The target is a putative beta-lactamase-inhibitor-like PepSY-like domain-containing protein from Alistipes.

Target sequence: MKRFWIALLGAGLFATAAFAGGDEVPVRMHELPDAAKTLVKKYFHDIEVVSATMEKGVAPSYEVKLADGTKIDFDARGEWTDVERPGGVVPDGLIPQPILKFVAANYPGRHVRGVERDGRNHEITLDNGLELKFNRRFRLVETDH

Starting minibinder sequence: DNEEELQEIIKALKEIIEILYELEDSLDDDPNSNSPYIKRMKRYAFKIRKDAKELKEVLELQA

Backbone model:
Amino acid sequence: MKRFWIALLGAGLFATAAFAGGDEVPVRMHELPDAAKTLVKKYFHDIEVVSATMEKGVAPSYEVKLADGTKIDFDARGEWTDVERPGGVVPDGLIPQPILKFVAANYPGRHVRGVERDGRNHEITLDNGLELKFNRRFRLVETDH
Amino acid sequence: DNEEELQEIIKALKEIIEILYELEDSLDDDPNSNSPYIKRMKRYAFKIRKDAKELKEVLELQA
């Protein structure tokens, strides 16, 4: 059983509520939207969840951190918006096929360690830190270091 | 009433989001797409579209 709830609430009982200062609060996994839980189960079932948090705002957003350092952000409906795997590879199923083909063709031997999406637009981070921004037609429109 | 009005607002937000994608497409295809001026316009279009999407999501949670 995960003890991150016990550690977050028990050890930081008074300080957590007072410290947060911002709009970020710990949540339990069952409190996440169904789509977020489904994604974690589908792609990351082998990796222990370390924490889950909710950020308040115009609409809530959510973040899950895994034991291997993977971080996954979700929007209010539980649709993922950011997946980062500093020591790993983002599963191909999270990346549109045209972008996978582009990376294979133009950056052979590299792999994707991060993907962020906003609606139909995607930003890819390769293992060497290169950032590639794609529009909704999957055309590369910007590169950053 | 309230539910019908809510769905009409959601529909309008979807249309605004699509128009902003079309604008972004045009800016991406502009011969001067890398100029600071065009990049600034793309940034504004993106920000407006992101806010519209967020509002749409809030309203959908209420529906």

All structures and binding effects described here, however plausible, are computed predictions rather than measurements.

In round 1, predicted binding with D29N/K50Y/E57Y worsens sharply against the starting design, which is the initial reference. In that design, binder D29 on helix 1 forms salt bridges with target R137 and R139, while on helix 2, K50 grazes target D118 and E57 lies near the like charge of target D75. The variant cannot be placed reliably on the target. Neutralizing D29 or adding the bulky tyrosines could be responsible.

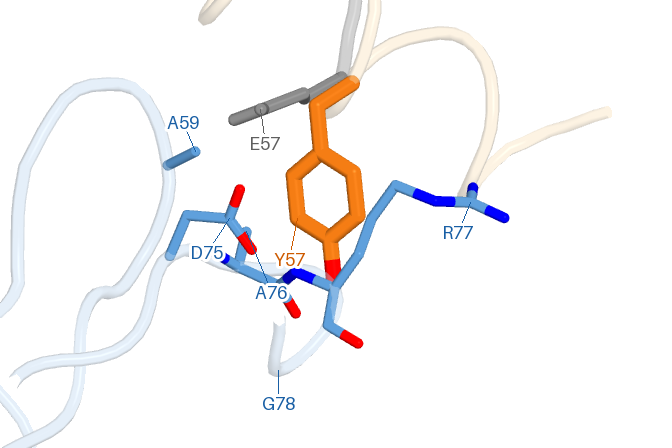
E57Y is overlaid on the reference pose beside target A59, D75, A76, R77 and G78, with the old side chain gray, the new one orange and target residues blue. Throughout, dashed lines are the polar contacts of just the one model drawn; only those that persist from model to model count as bonds in the text.

In round 2, E18D/K50H/E54K greatly weakens predicted binding. In the reference, binder E18 on helix 1 pairs with target R120 and R136, K50 brushes target D118, and E54 rests on target V58. No dependable binding mode emerges for the variant. Aspartate keeps the charge at position 18 but may be too short to reach the arginines, although the other substitutions could also contribute.

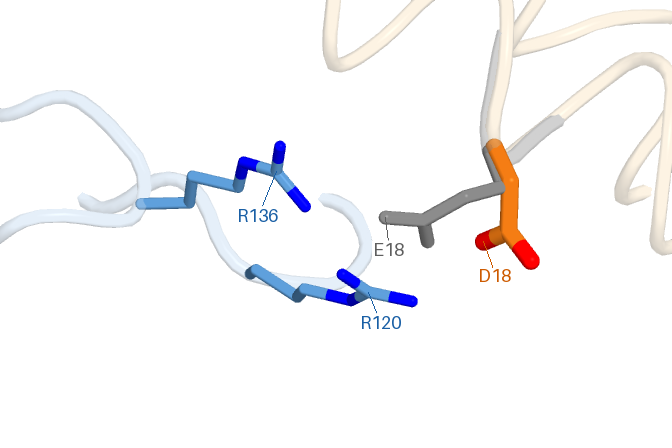
E18D is overlaid on the reference pose beside target R120 and R136.

In round 3, modelled binding to the target under K53E is improved, and the variant becomes the reference. Binder position 53, on helix 2, gives up a salt bridge with target D75 and now sits near the like charge of target D118, which alone looks unfavorable. However, binder K50 gains a salt bridge with target D118, E57 a hydrogen bond to the backbone of target A76, and L61 packing against target A59. Binder E54 and V58 lose their packing on target V58 and A59, respectively. The benefit probably comes from this redistribution of contacts along the helix.

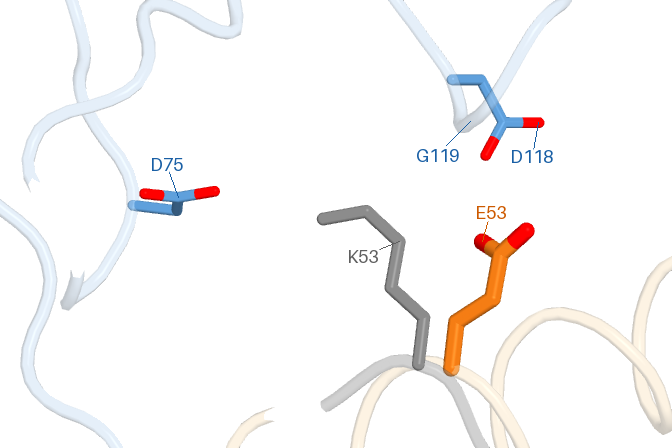
K53E is shown with target D75, D118 and G119.

In round 4, the binder bearing L61P is predicted to underperform the reference. The leucine, near the end of helix 2, lies against target A59 and A76, whereas proline only skims target R77. The likely costs are lost nonpolar contact with the alanines and proline's tendency to disrupt a helix.

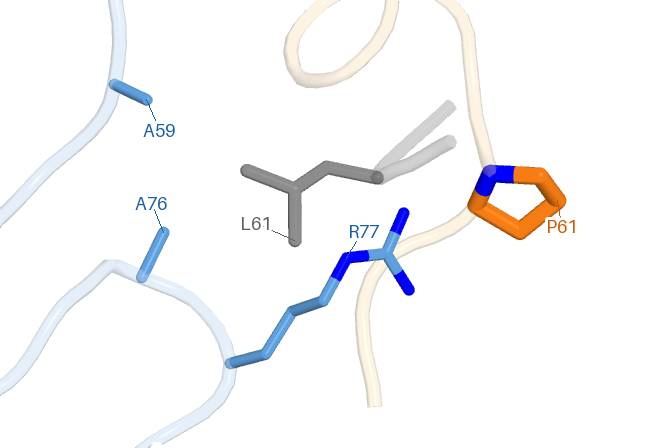
L61P is shown with target A59, A76 and R77.

In round 5, computed binding with K50R/E54K improves, and both substitutions are carried forward. The contacts do not explain the gain. Binder K50 packs against target D118 and forms a salt bridge with it, while R50 makes only marginal contact, and position 54 has no stable partner before or after. E54K also appears in round 2, so the loss there is not an inevitable effect of that lysine.

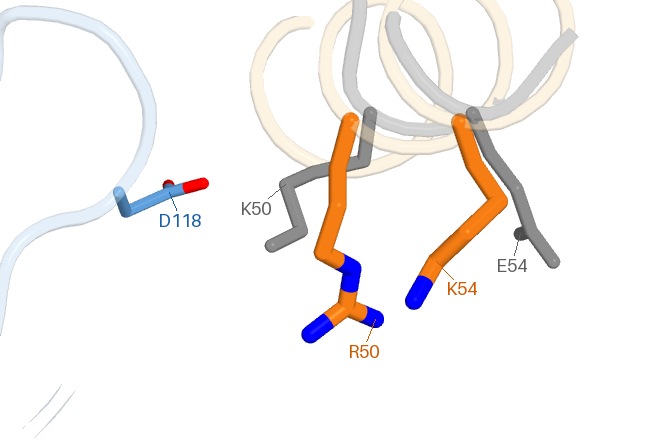
K50R/E54K is shown with target D118.

In round 6, Y21E/K42W/V58N severely weakens predicted binding. Binder Y21, on helix 1, lies against target R120 and R136 and hydrogen bonds to the R120 backbone. On helix 2, K42 grazes target V141, and binder V58 meets target V58. The variant has no well-defined placement. Glutamate complements the arginines in charge but lacks the tyrosine's flat ring, a possible cause that this combination does not isolate.

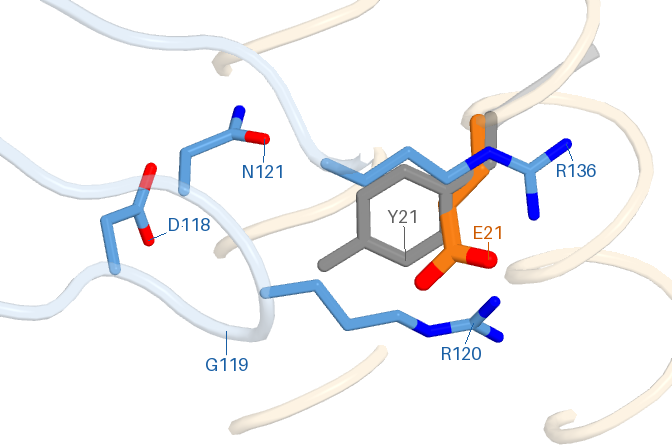
Y21E is overlaid on the reference pose beside target D118, G119, R120, N121 and R136.

In round 7, expected binding under E18P/D29N/E60H is strongly impaired. Each substitution removes a binder carboxylate that pairs with arginine: E18 with target R120 and R136, D29 with target R137, and E60 with target R77. No reliable complex results, plausibly because charge complementarity is lost and proline distorts helix 1.

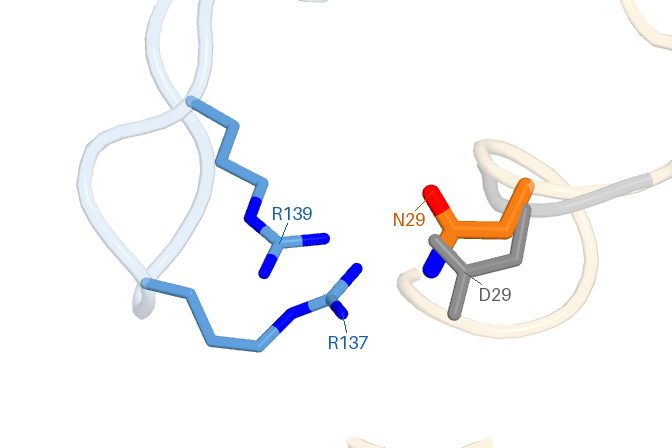
D29N is overlaid on the reference pose beside target R137 and R139.

In round 8, the binder bearing D25W/D28W falls far below the reference in predicted binding. Binder D25 forms salt bridges with target R136 and R137, and D28 hydrogen bonds to target N135 while touching target V141. With the tryptophans, the binder docks differently: W25 meets target M29, K37 and K41, and W28 meets target R28, M29 and V49 through A52. These large aromatics find another surface, but it apparently does not compensate for the polar contacts of helix 1.

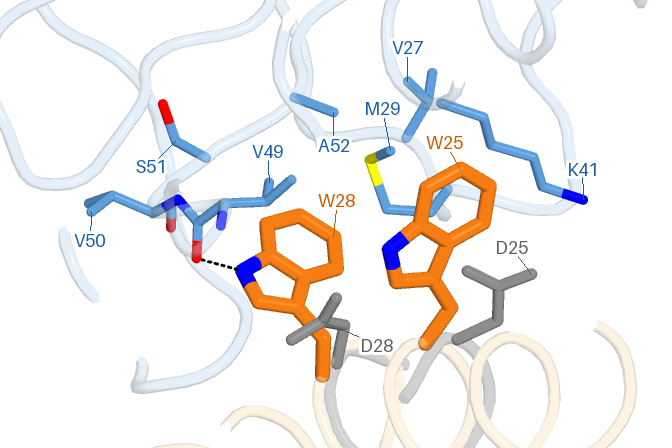
D25W/D28W is shown with target V27, M29, K41, V49, V50, S51 and A52, with the reference binder overlaid on the new pose.

In round 9, modelled binding with D29E/E53L/E57K worsens greatly. In the reference, binder D29 pairs with target R137, E53 brushes target G119, and E57 lies against target A59 and A76, hydrogen bonding to the A76 backbone. Lysine at position 57 might seem suited to nearby target D75, but its side chain cannot accept a hydrogen bond. The variant's placement is too uncertain to show which substitution matters.

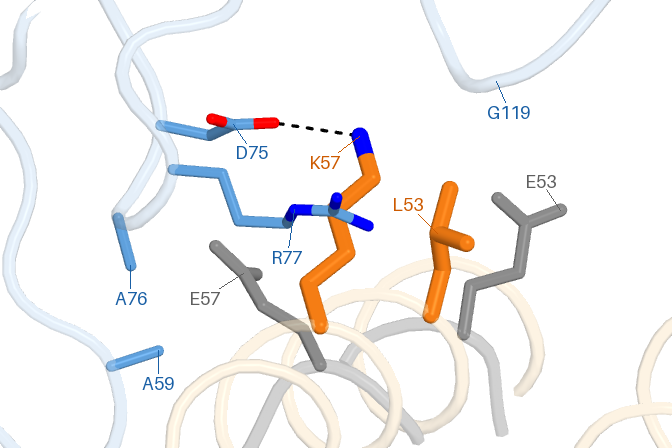
E53L/E57K is shown with target A59, D75, A76, R77 and G119.

In round 10, E53K substantially weakens computed binding. Restoring the starting lysine does not restore its salt bridge, leaving only faint contact with target D75 and G119. Binder E57 also loses its packing on target A59 and its hydrogen bond to target A76. Together with round 3, this suggests that glutamate at position 53 acts indirectly, by helping to seat E57.

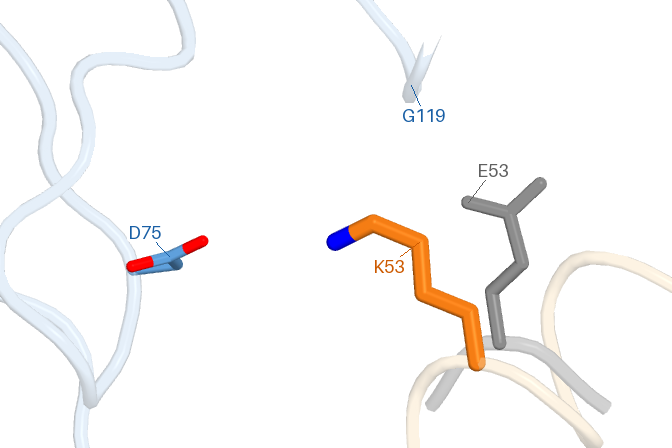
E53K is shown with target D75 and G119.

In round 11, predicted binding under Y21F is severely impaired. Phenylalanine still rests against target R120 and R136, but the hydrogen bond to the R120 backbone disappears and the binder shifts. Because only a hydroxyl is removed, that bond appears important for holding helix 1 in position.

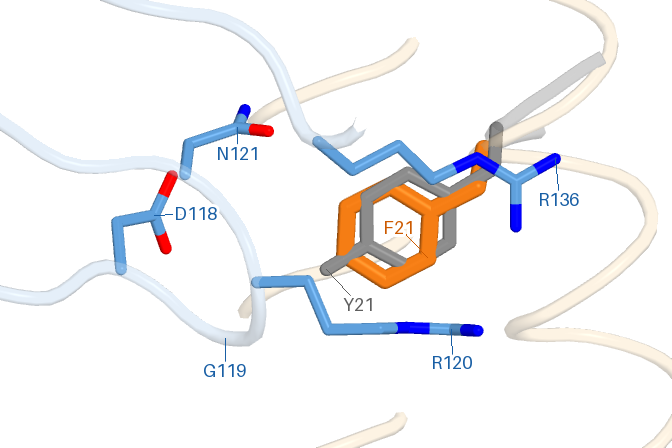
Y21F is shown with target D118, G119, R120, N121 and R136.

In round 12, the binder bearing K42A/E57D/L61I is expected to underperform the reference. Binder position 42 loses its light contact with target V141. The shorter D57 remains near target D75 and gains a salt bridge with target R77, but gives up the packing and backbone hydrogen bond of E57, while I61 scarcely reaches target A59 and A76. The binder shifts, bringing its R50 against target D118. A looser fit around the target alanines may outweigh the new contacts.

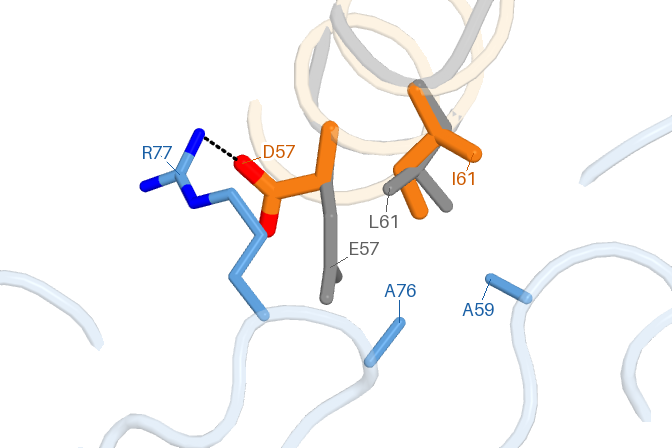
E57D/L61I is shown with target A59, A76 and R77, with the reference binder overlaid on the new pose.

In round 13, computed binding with E18Q/D25N worsens sharply. Binder E18 and D25 together form salt bridges across target R120, R136 and R137, and the variant has no trustworthy pose. The amides keep roughly the same size and shape, so negative charge probably matters at one or both positions.

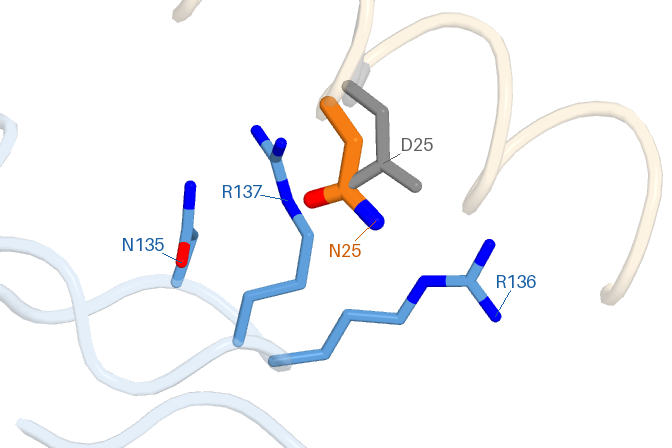
D25N is overlaid on the reference pose beside target N135, R136 and R137.

In round 14, Y21K greatly weakens modelled binding. The substitution removes the ring that lies against target R120 and R136 and the hydroxyl that reaches the R120 backbone, and no clear binding mode remains. Repulsion between lysine and the arginines may add to these losses.

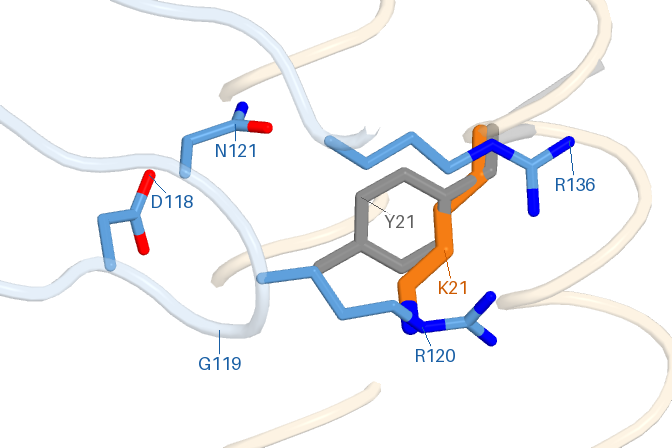
Y21K is overlaid on the reference pose beside target D118, G119, R120, N121 and R136.

In round 15, expected binding under E22D/R49Y is heavily impaired. Binder E22 only skims target R136, whereas R49 on helix 2 forms a salt bridge with D118 on a target strand. Losing that pair is the more obvious explanation, but neither substitution is tested alone and the variant cannot be positioned with confidence.

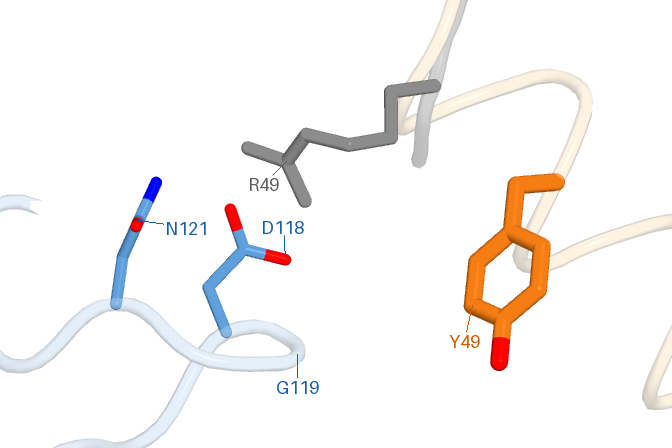
R49Y is overlaid on the reference pose beside target D118, G119 and N121.

In round 16, the binder bearing Y21A is predicted to underperform the reference by a wide margin. Alanine can supply neither the tyrosine's broad contact with target R120 and R136 nor its hydrogen bond, and the docking is unresolved. As alanine adds no charge, the loss of tyrosine's own interactions appears sufficient to explain the results at this position.

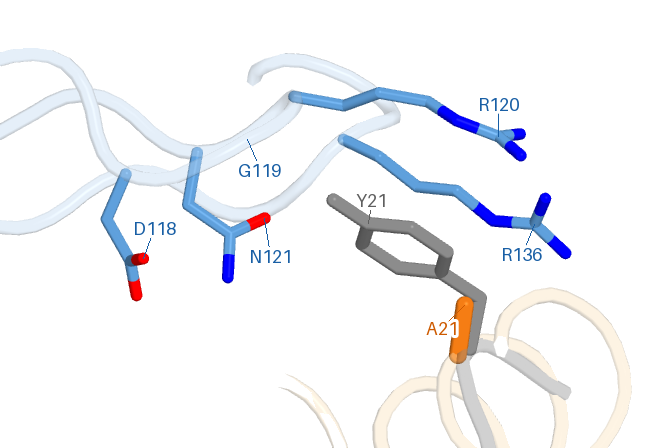
Y21A is overlaid on the reference pose beside target D118, G119, R120, N121 and R136.

In round 17, predicted binding with E5I/F46R/V58A improves greatly, and the variant becomes the reference. Binder position 5 has no persistent target contact either way, and A58 keeps the contact with target V58 using a smaller side chain. Position 46 trades packing on target D118 for proximity to the like charge of target K133. Elsewhere, binder R50 gains packing and a salt bridge with target D118, and K54 settles against target A59. Helix 2 may therefore sit more favorably, but no single substitution can be credited.

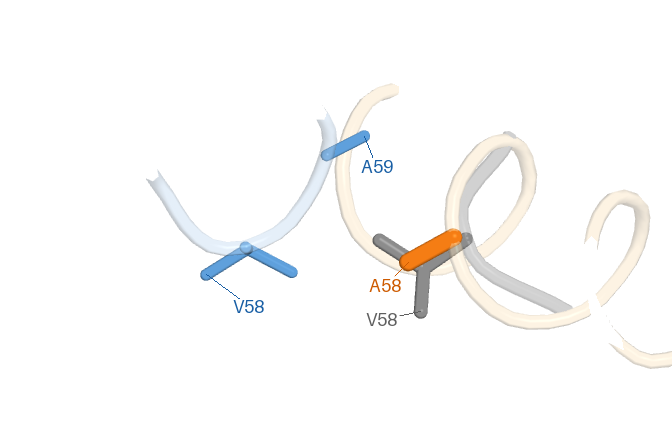
Binder V58A is shown with target V58 and A59.

In round 18, D28V weakens computed binding. Valine retains contact with target V141 but loses the hydrogen bond to target N135 and the backbone hydrogen bond with target R139. Nearby, binder E24 loses its hydrogen bond to target N121, and D25 and D29 lose their packing and salt bridge, respectively, with target R137. Binder R46 gains a salt bridge with target D118 and L61 meets target R77, which apparently does not offset the disturbance along helix 1.

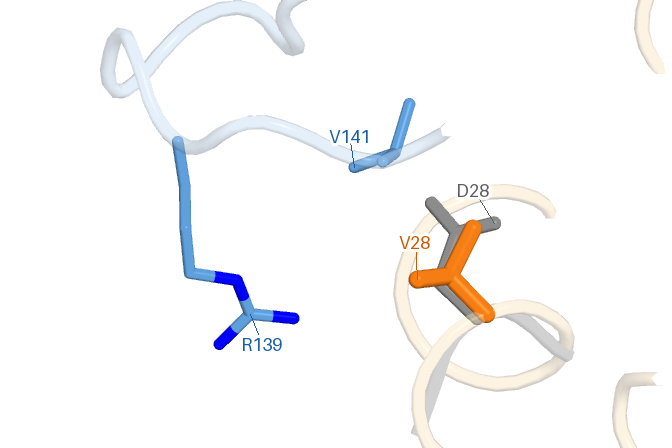
D28V is shown with target R139 and V141, with the reference binder overlaid on the new pose.

The best design is that of round 17, which carries E5I/F46R/K50R/K53E/E54K/V58A. Its predicted binding is far better than that of the starting design, and its interface is modelled with confidence.

Final sequence: DNEEILQEIIKALKEIIEILYELEDSLDDDPNSNSPYIKRMKRYARKIRRDAEKLKEALELQA

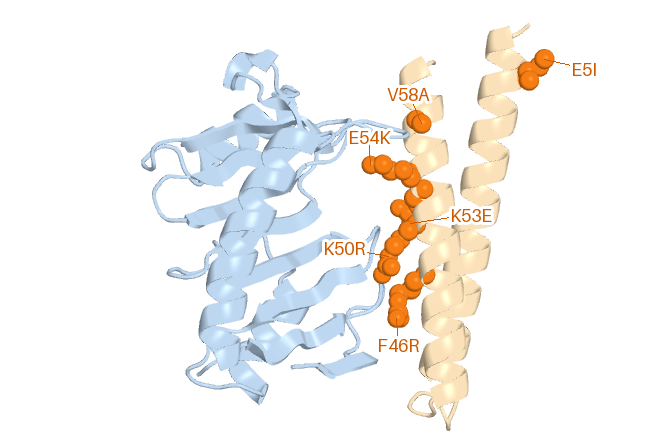
The final complex is shown with the target pale blue, the binder pale orange and side chains that differ from the start as orange spheres.

The predictions favor an acidic helix 1 facing the target's arginine-rich loops. Binder E18, D25 and D29 pair with the cluster of target R120, R136, R137 and R139, while E24 and D28 hydrogen bond to target N121 and N135, respectively. Single substitutions support tyrosine at binder position 21, including its hydroxyl, and aspartate over valine at 28. The evidence for E18, D25 and D29 comes from combined substitutions.

On helix 2, the predictions favor arginines at 49 and 50 facing target D118, and glutamate rather than lysine at 53. With less direct support, they favor glutamate at 57 reaching the backbone of target A76, glutamate at 60 facing target R77, and a small nonpolar residue at 58 against target V58. Leucine at 61 fares better than the replacements tried. They disfavor neutralizing the helix 1 acids, replacing them with bulky aromatics, and placing proline in either helix. Individual charge pairs are an incomplete guide on helix 2, where the best design tolerates like charges near its R46 and E57, and the fit of the whole helix appears to matter more.